# A minibinder against Chlorogloeopsis phosphoglycerate mutase

The target is phosphoglycerate mutase from Chlorogloeopsis, or possibly one domain of it. The site combines a strand available for backbone pairing with a largely hydrophobic patch formed by nearby helices and loops.

Target sequence: MYNHLGSIHNSSNTLYILRHGHSEANEQRLIVSDIKNGITNYGLSAKGIQEIKDSIYRLITATHTESEYIIYSSPFLRTVQTSLLVAEIILAQEIYYDSRLRERFFGEWELTENINYQKVWLEDYQNPCHKKWCVESTYEVLERVTSAVREIDSLYKGKQIIFVTHGDVAQILISGYLNQNPQSHRQLSSIETGELKVLHQPIGKIKSDC

Starting binder, 66 residues: MKIIKFNVKPESLVIKLVAIAAQHGKILKVSFNSDGDWRPTVNADDELAEKMKKILEKHGLPFRIR

The two are predicted to dock like this:
């Protein structure tokens, strides 16, 4: 059982996914997926900072809610910096850093050119359980990220929760929400740096007295 | 289990503490108080608590263990 989102569709919380802003890893076109490389290096670029500002201002302008925002973030430097900027804009009081939201480990492709992602994604489609080149399998990512979201969702009622994470992880999480196999996660719509997506929104939140 | 609470101002120190907690598989909570300081909190084992104490002492920062 790799997908832990079985009851998430009944949640009273609104769940957002935010991919970190453009980073030095993106600028240098490097795969940075090992925790020892990503937690201390490869922070946001100036472009990334602006992307996050634009996305979060759109969020607060589009929502007319007084509900508190809760932030859970990957511990990678680029996601930490994204989360701190988000918290500053939405005036969040708390941020939680949870390593289950970390980037998918790309094994032997670490610190190589990002074009090498395509080699891993091709193998994912053929065999989603693969760990070729010592990568994390798509099912391993699905299990840890859906477990985190399920657990975190259960701690709150009627809140807006923002999960700050990475592109591949975000698509795998969305595949879990849709109850699809993660092997074809790259066939979902791409998630750009700094892009915020609604994963889940409850229905019929407010009713008039009549 | 040990809970460490302390006041931290510079963003760079918050980033360092997040990194150390993550390396130990622990969730770090960072809260923002009314004075503009970040307050990291972690549920630390003995090894993590010792590492964080050394960093905080090096920077002359107060902390609490509960």

The binder's second strand lies along target Gln93 to Tyr97, while its first helix covers target Ile39, Pro75, Leu77, Val80 and Leu84. All structures and binding outcomes here are computed, not measured. Each mutant is made from the working design, the best binder so far.

## The paired strand and its neighbours

The first mutant changes Glu11 to Ala, Ala22 to Gly and Phe32 to Trp. Glu11 rests on target Leu84, Ala22 meets target Pro75, and Phe32 shares a backbone hydrogen bond with target Gln93. Predicted binding trails that of the starting design. Trp32 keeps the bond and reaches target Ala87, but both helix contacts disappear, which may outweigh that gain.

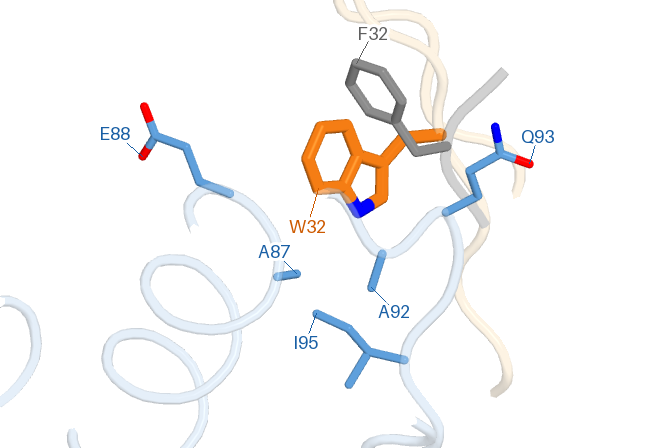
Phe32 to Trp near target Ala87 and Gln93, with the old side chain gray, the new one orange and target residues blue. Dashes in these pictures mark polar contacts in a single prediction; the text follows the consensus of the predictions, so the two can differ.

Leu28 to Asn, Ser31 to Asp and Phe32 to Thr all alter the paired strand. Leu28 and Phe32 make backbone bonds to target Tyr97 and Gln93, while Ser31 grazes target Gln93 and Glu94. For this mutant, modelled binding deteriorates sharply. The binder cannot be placed reliably, perhaps because the strand loses two hydrophobic side chains and brings a negative charge near target Glu94.

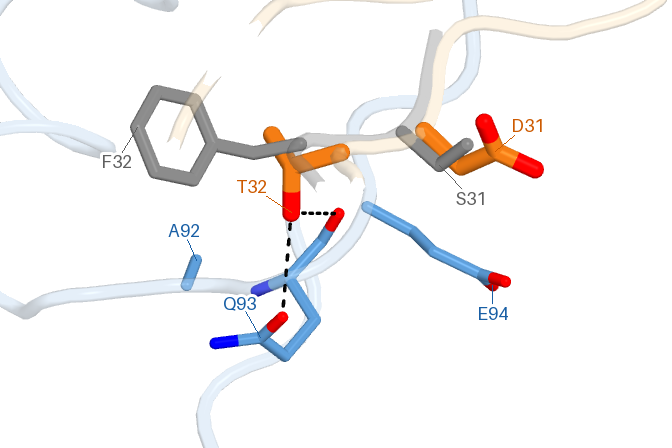
Phe32 to Thr and Ser31 to Asp beside target Ala92, Gln93 and Glu94.

Ala22 to Phe enlarges the residue facing target Pro75, while Ser31 to Tyr and Phe32 to Ala change the pair beside target Gln93. With these mutations, predicted binding suffers badly. No dependable arrangement emerges. A phenyl ring may not fit where alanine sits, though the strand changes could also be responsible.

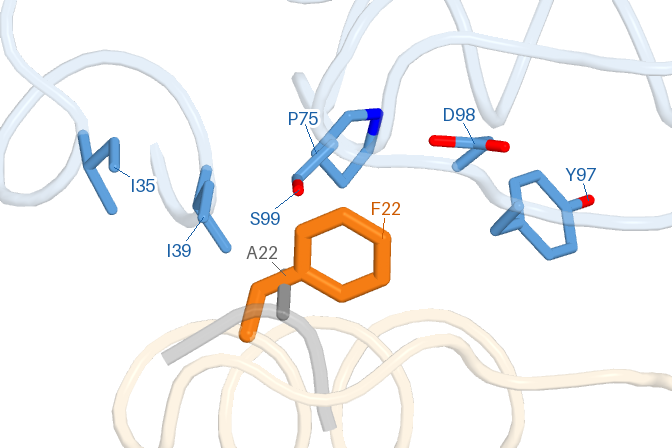
Ala22 to Phe among target Ile35, Ile39, Pro75 and Tyr97.

Another mutant combines Ile4 to Val, Leu28 to Ile and Phe32 to Pro. Ile4 has no lasting target contact, and the other two pair with the backbone of target Tyr97 and Gln93. Its predicted binding surpasses that of the starting design, and it becomes the working design.

Ile28 keeps its backbone bond and now also leans against target Tyr97. Pro32, which has no amide hydrogen to donate, loses its bond and only skims target Ala92 to Glu94. Elsewhere, binder Val14 gains target Leu84, and binder Trp38 gains target Ala87 and Glu88. Beta-branched isoleucine suits a strand and proline may stiffen its end, but no single mutation can be credited.

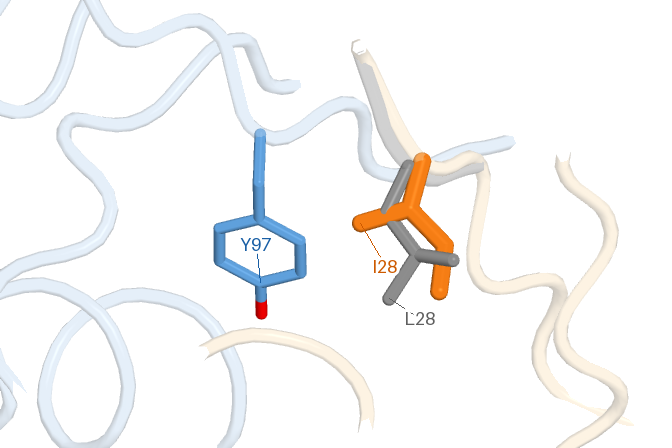
Leu28 to Ile beside target Tyr97.

Ile27 to Trp, Lys29 to Glu and Pro32 to Asn follow. Ile27 touches target Tyr96 and Asp98, Lys29 lies on target Tyr96 and forms a salt bridge with target Glu94, and Pro32 sits near target Gln93. Binding is expected to deteriorate greatly. The binder's position becomes uncertain, plausibly because Glu29 repels the former salt-bridge partner or tryptophan crowds the loop.

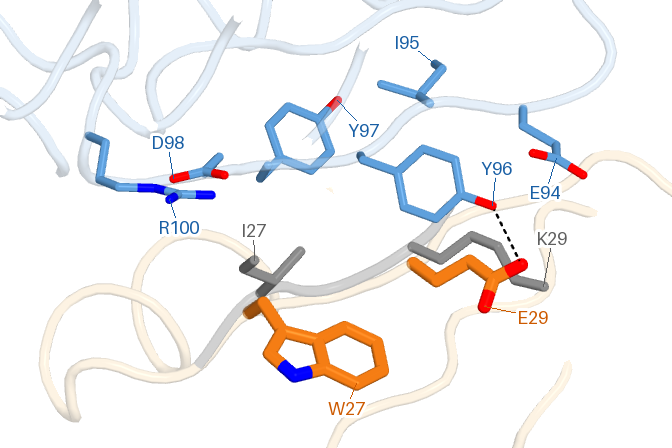
Lys29 to Glu and Ile27 to Trp opposite target Glu94, Tyr96 and Asp98.

Lys29 to Met changes the same contact with target Glu94 and Tyr96. It comes with Asp37 to Ser and Ile55 to Val, at positions without steady target contacts. Here predicted binding improves, and all three mutations enter the working design.

Met29 gives up the salt bridge but stays on target Tyr96. Binder Ser31 gains a hydrogen bond to the backbone of target Gln93, while binder Trp38 leaves target Ala87 and Glu88. Flexible, nonpolar methionine plausibly suits the aromatic ring, although the other two mutations may contribute indirectly.

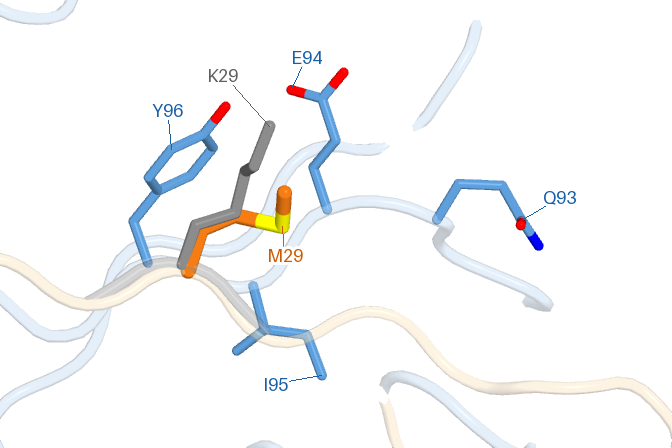
Lys29 to Met beside target Glu94 and Tyr96.

## The helix face and adjoining positions

Ile15 to Val shortens the side chain on target Leu77, while Ser34 to Asp and Pro62 to Glu alter loop residues with no regular target partner. Computed binding falls behind that of the working design. Val15 still reaches the same leucine and neither acid engages the target, so the contacts do not explain the loss.

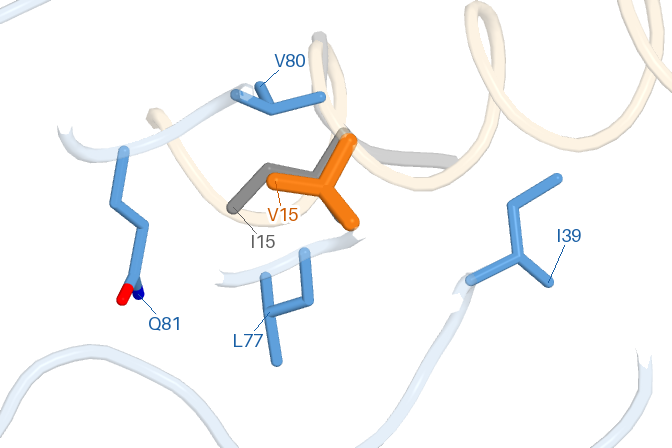
Ile15 to Val near target Leu77, Val80 and Gln81.

Val18 to Ala trims a contact with target Pro75 and Tyr97. It is joined by Val30 to Pro and Ser31 to Tyr, at residues that hydrogen-bond to the backbone of target Ile95 and Gln93, respectively. For this combination, predicted binding deteriorates severely. No reliable complex forms in the model. Proline in the middle of the strand probably disrupts pairing, and the other changes may add to the damage.

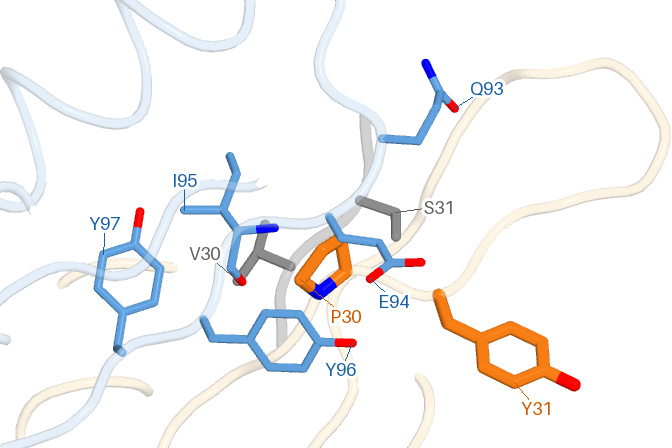
Val30 to Pro and Ser31 to Tyr, laid onto the earlier design's pose beside target Gln93 to Tyr97.

Ile15 to Val, at the contact with target Leu77, returns with Lys5 to Thr and Lys16 to Glu. Neither lysine touches the target consistently. Modelled binding is essentially unaffected, and the mutations are not kept. Val15 holds its contact, and binder Glu11 gains a hydrogen bond to target Gln81. Valine thus seems tolerable, and the earlier loss may stem from Asp34 or Glu62, unless the other changes here mask a cost.

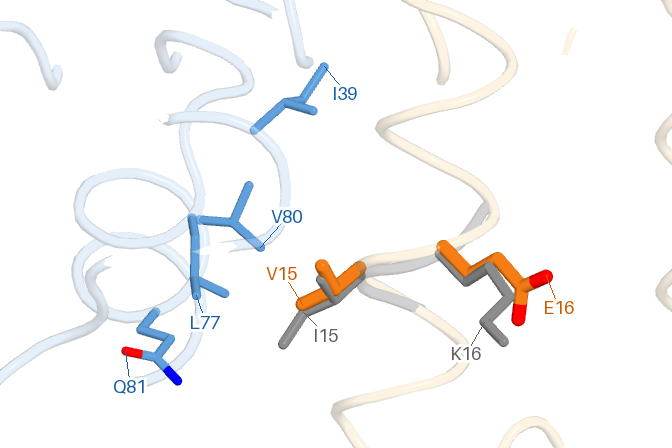
Ile15 to Val and Lys16 to Glu near target Ile39, Leu77 and Gln81.

Glu11 to Lys, Ala19 to Lys and Ser31 to Gly replace residues contacting target Leu84, Ile39 and Gln93, respectively. Predicted binding trails far behind the working design. Lys11 adds a salt bridge to target Glu88 and Lys19 extends to target Thr40, but Ser31's hydrogen bond is gone, as is the packing of binder Pro32 against target Gln93. A strand loosened by glycine may cost more than the lysines supply.

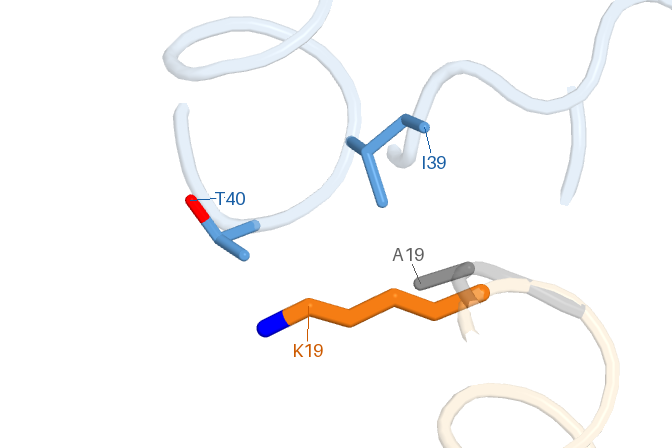
Ala19 to Lys beside target Ile39 and Thr40.

The next mutant carries Ile15 to Lys, Lys26 to Phe and Pro32 to Ala. Ile15 sits against target Leu77, Lys26 brushes target Tyr97, and Pro32 rests on target Gln93. Binding to the target is predicted to deteriorate steeply. The binder has no clear placement, possibly because a charge enters the hydrophobic patch or the strand loses proline's rigidity.

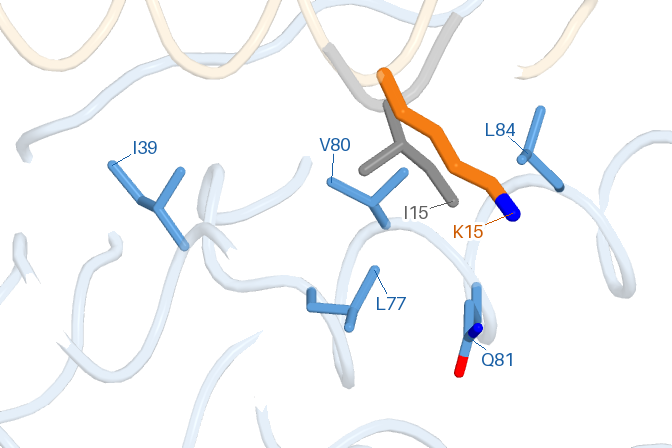
Ile15 to Lys facing target Leu77, Val80, Gln81 and Leu84.

Ala19 to Gly, Met29 to Lys and Trp38 to Phe alter contacts with target Ile39, Tyr96 and Leu84, in that order. With this set, computed binding suffers. Gly19 nearly loses its partner, Phe38 keeps its own, and Lys29 restores the salt bridge to target Glu94. Binder Ser31 and Pro32 both lose their hold on target Gln93, and the salt bridge apparently cannot offset the losses.

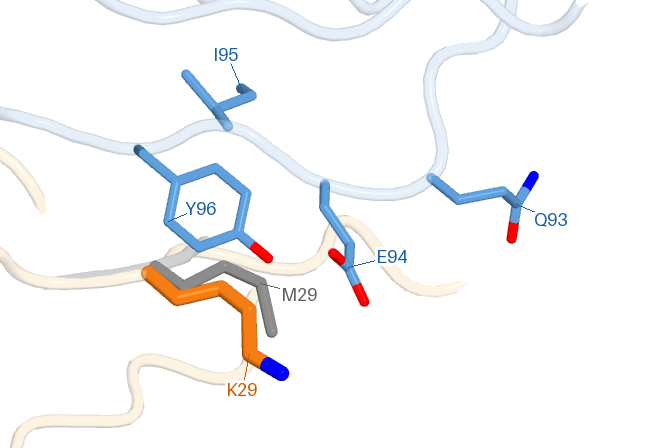
Met29 to Lys beside target Glu94 and Tyr96.

Val18 to Ala, Ala19 to Ile and Ile27 to Leu are all nonpolar exchanges. Val18 touches target Pro75 and Tyr97, Ala19 meets target Ile39, and Ile27 lies on target Tyr96 and Asp98. Modelled binding falls well short of the working design's, a large loss that leaves the complex poorly defined. Shape therefore seems to matter alongside hydrophobicity. Both mutants with Ala18 fare badly, though neither isolates it.

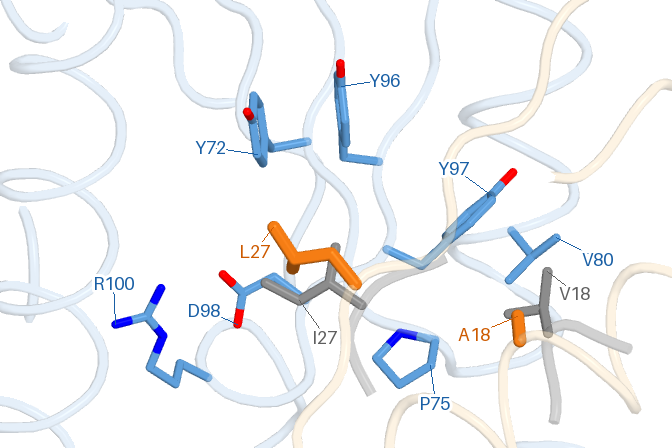
Ile27 to Leu and Val18 to Ala among target Pro75, Tyr96, Tyr97 and Asp98.

## Around target Leu84 and the strand ends

Glu11 to Gln and Val14 to Ile change two residues on target Leu84, and Pro32 to Asp changes one on target Gln93. For this mutant, predicted binding deteriorates greatly. Gln11 keeps its contact and Asp32 adds a backbone bond to target Gln93, but binder Ser31 loses its hydrogen bond. Binder Ile14 and Trp38 both leave target Leu84, the tryptophan moving to target Ile95. The extra bulk at position 14 may disturb this cluster.

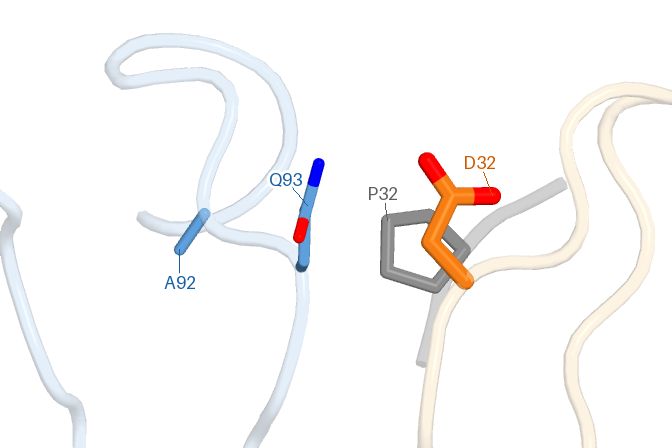
Pro32 to Asp beside target Ala92 and Gln93.

Glu11 to Asp and Val14 to Ile again alter the pair on target Leu84, now with Ile28 to Val opposite target Tyr97. Expected binding suffers heavily. Val28 preserves its bond and packing, but Asp11 and Ile14 disengage, and binder Ser31 loses its hydrogen bond. Although binder Trp38 gains target Ala87 and Ile95, the pattern again suggests that uncovering target Leu84 is costly.

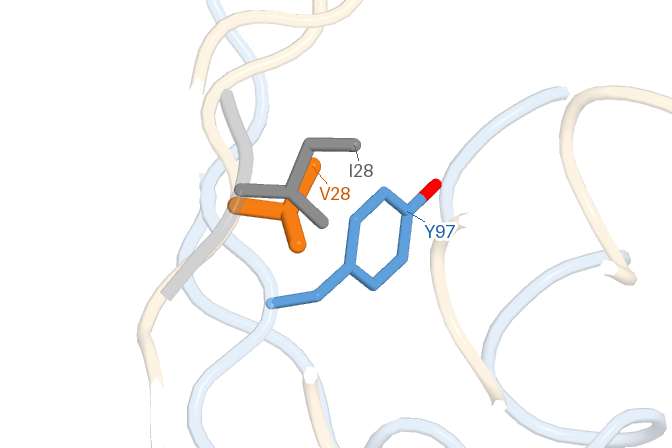
Ile28 to Val beside target Tyr97.

Ala19 to Asn changes the contact with target Ile39. It comes with Lys26 to Ile and Ile28 to Lys, where the old residues touch target Tyr97 lightly and closely, respectively. Predicted binding lags far behind that of the working design. No trustworthy binding geometry remains, perhaps because polar side chains replace two nonpolar contacts.

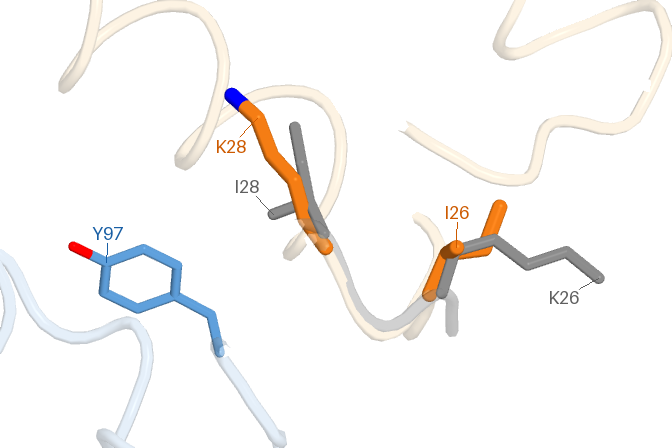
Ile28 to Lys and Lys26 to Ile near target Tyr97.

Pro32 to Leu replaces the ring against target Gln93, while Pro10 to Glu and Val42 to Thr affect residues without persistent target contacts. Here modelled binding deteriorates sharply. Leu32 makes a backbone bond to target Gln93 and binder Trp38 reaches target Glu88, but binder Ser31 loses its hydrogen bond and binder Ile27 leaves target Tyr96. The strand may have shifted, or the other two mutations may unsettle the fold.

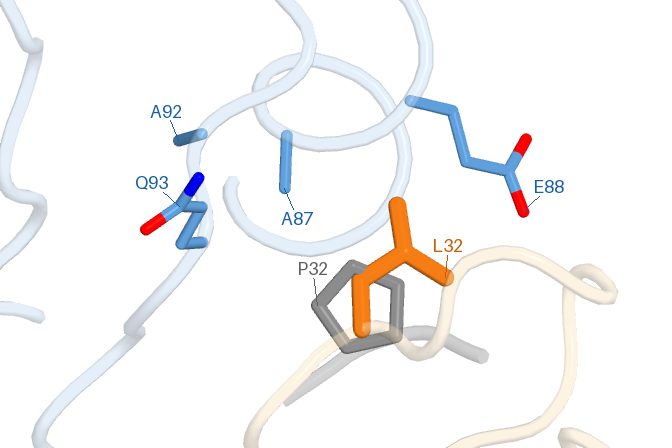
Pro32 to Leu near target Ala87, Glu88, Ala92 and Gln93.

## The whole interface

The best design carries Ile4 to Val, Leu28 to Ile, Lys29 to Met, Phe32 to Pro, Asp37 to Ser and Ile55 to Val. It is predicted to bind far better than the starting design, with a confidently modelled interface.

Final sequence: MKIVKFNVKPESLVIKLVAIAAQHGKIIMVSPNSDGSWRPTVNADDELAEKMKKVLEKHGLPFRIR

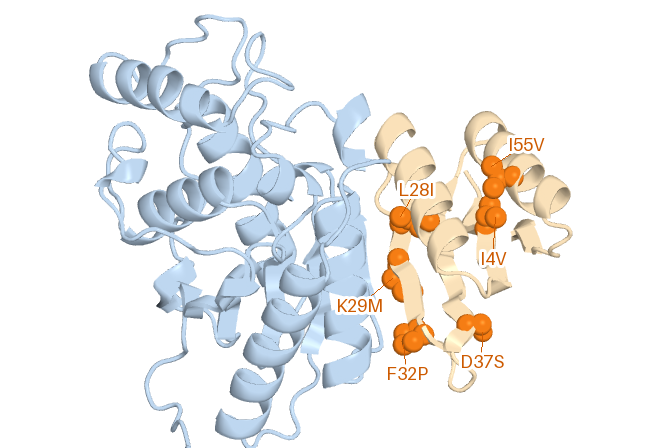
The final complex, with the target pale blue, the binder pale orange and side chains that differ from the start as orange spheres.

The predictions favor a binder strand whose backbone pairs with target Tyr97 and Ile95 through beta-branched, nonpolar residues at positions 28 and 30. Binder Ile27 and Met29 cover target Tyr96, and a salt bridge to target Glu94 appears dispensable. At target Gln93, the favored pair is a hydrogen-bonding Ser31 and a rigid Pro32. Every mutant that loses the serine's bond has weaker predicted binding, even when position 32 regains a backbone bond.

On the binder's helix, the predictions favor small alanines at positions 19 and 22 against target Ile39 and Pro75, valine at 18 against target Pro75 and Tyr97, and isoleucine or possibly valine at 15 against target Leu77. Binder Glu11, Val14 and Trp38 together cover target Leu84.

Because the mutations come in groups, these preferences remain inferences. The predictions argue against proline at binder position 30, charges at 15 or 28, acids at 29 or 31, extra bulk at 14 or 27, and replacing the alanines at 19 and 22 with either glycine or larger residues.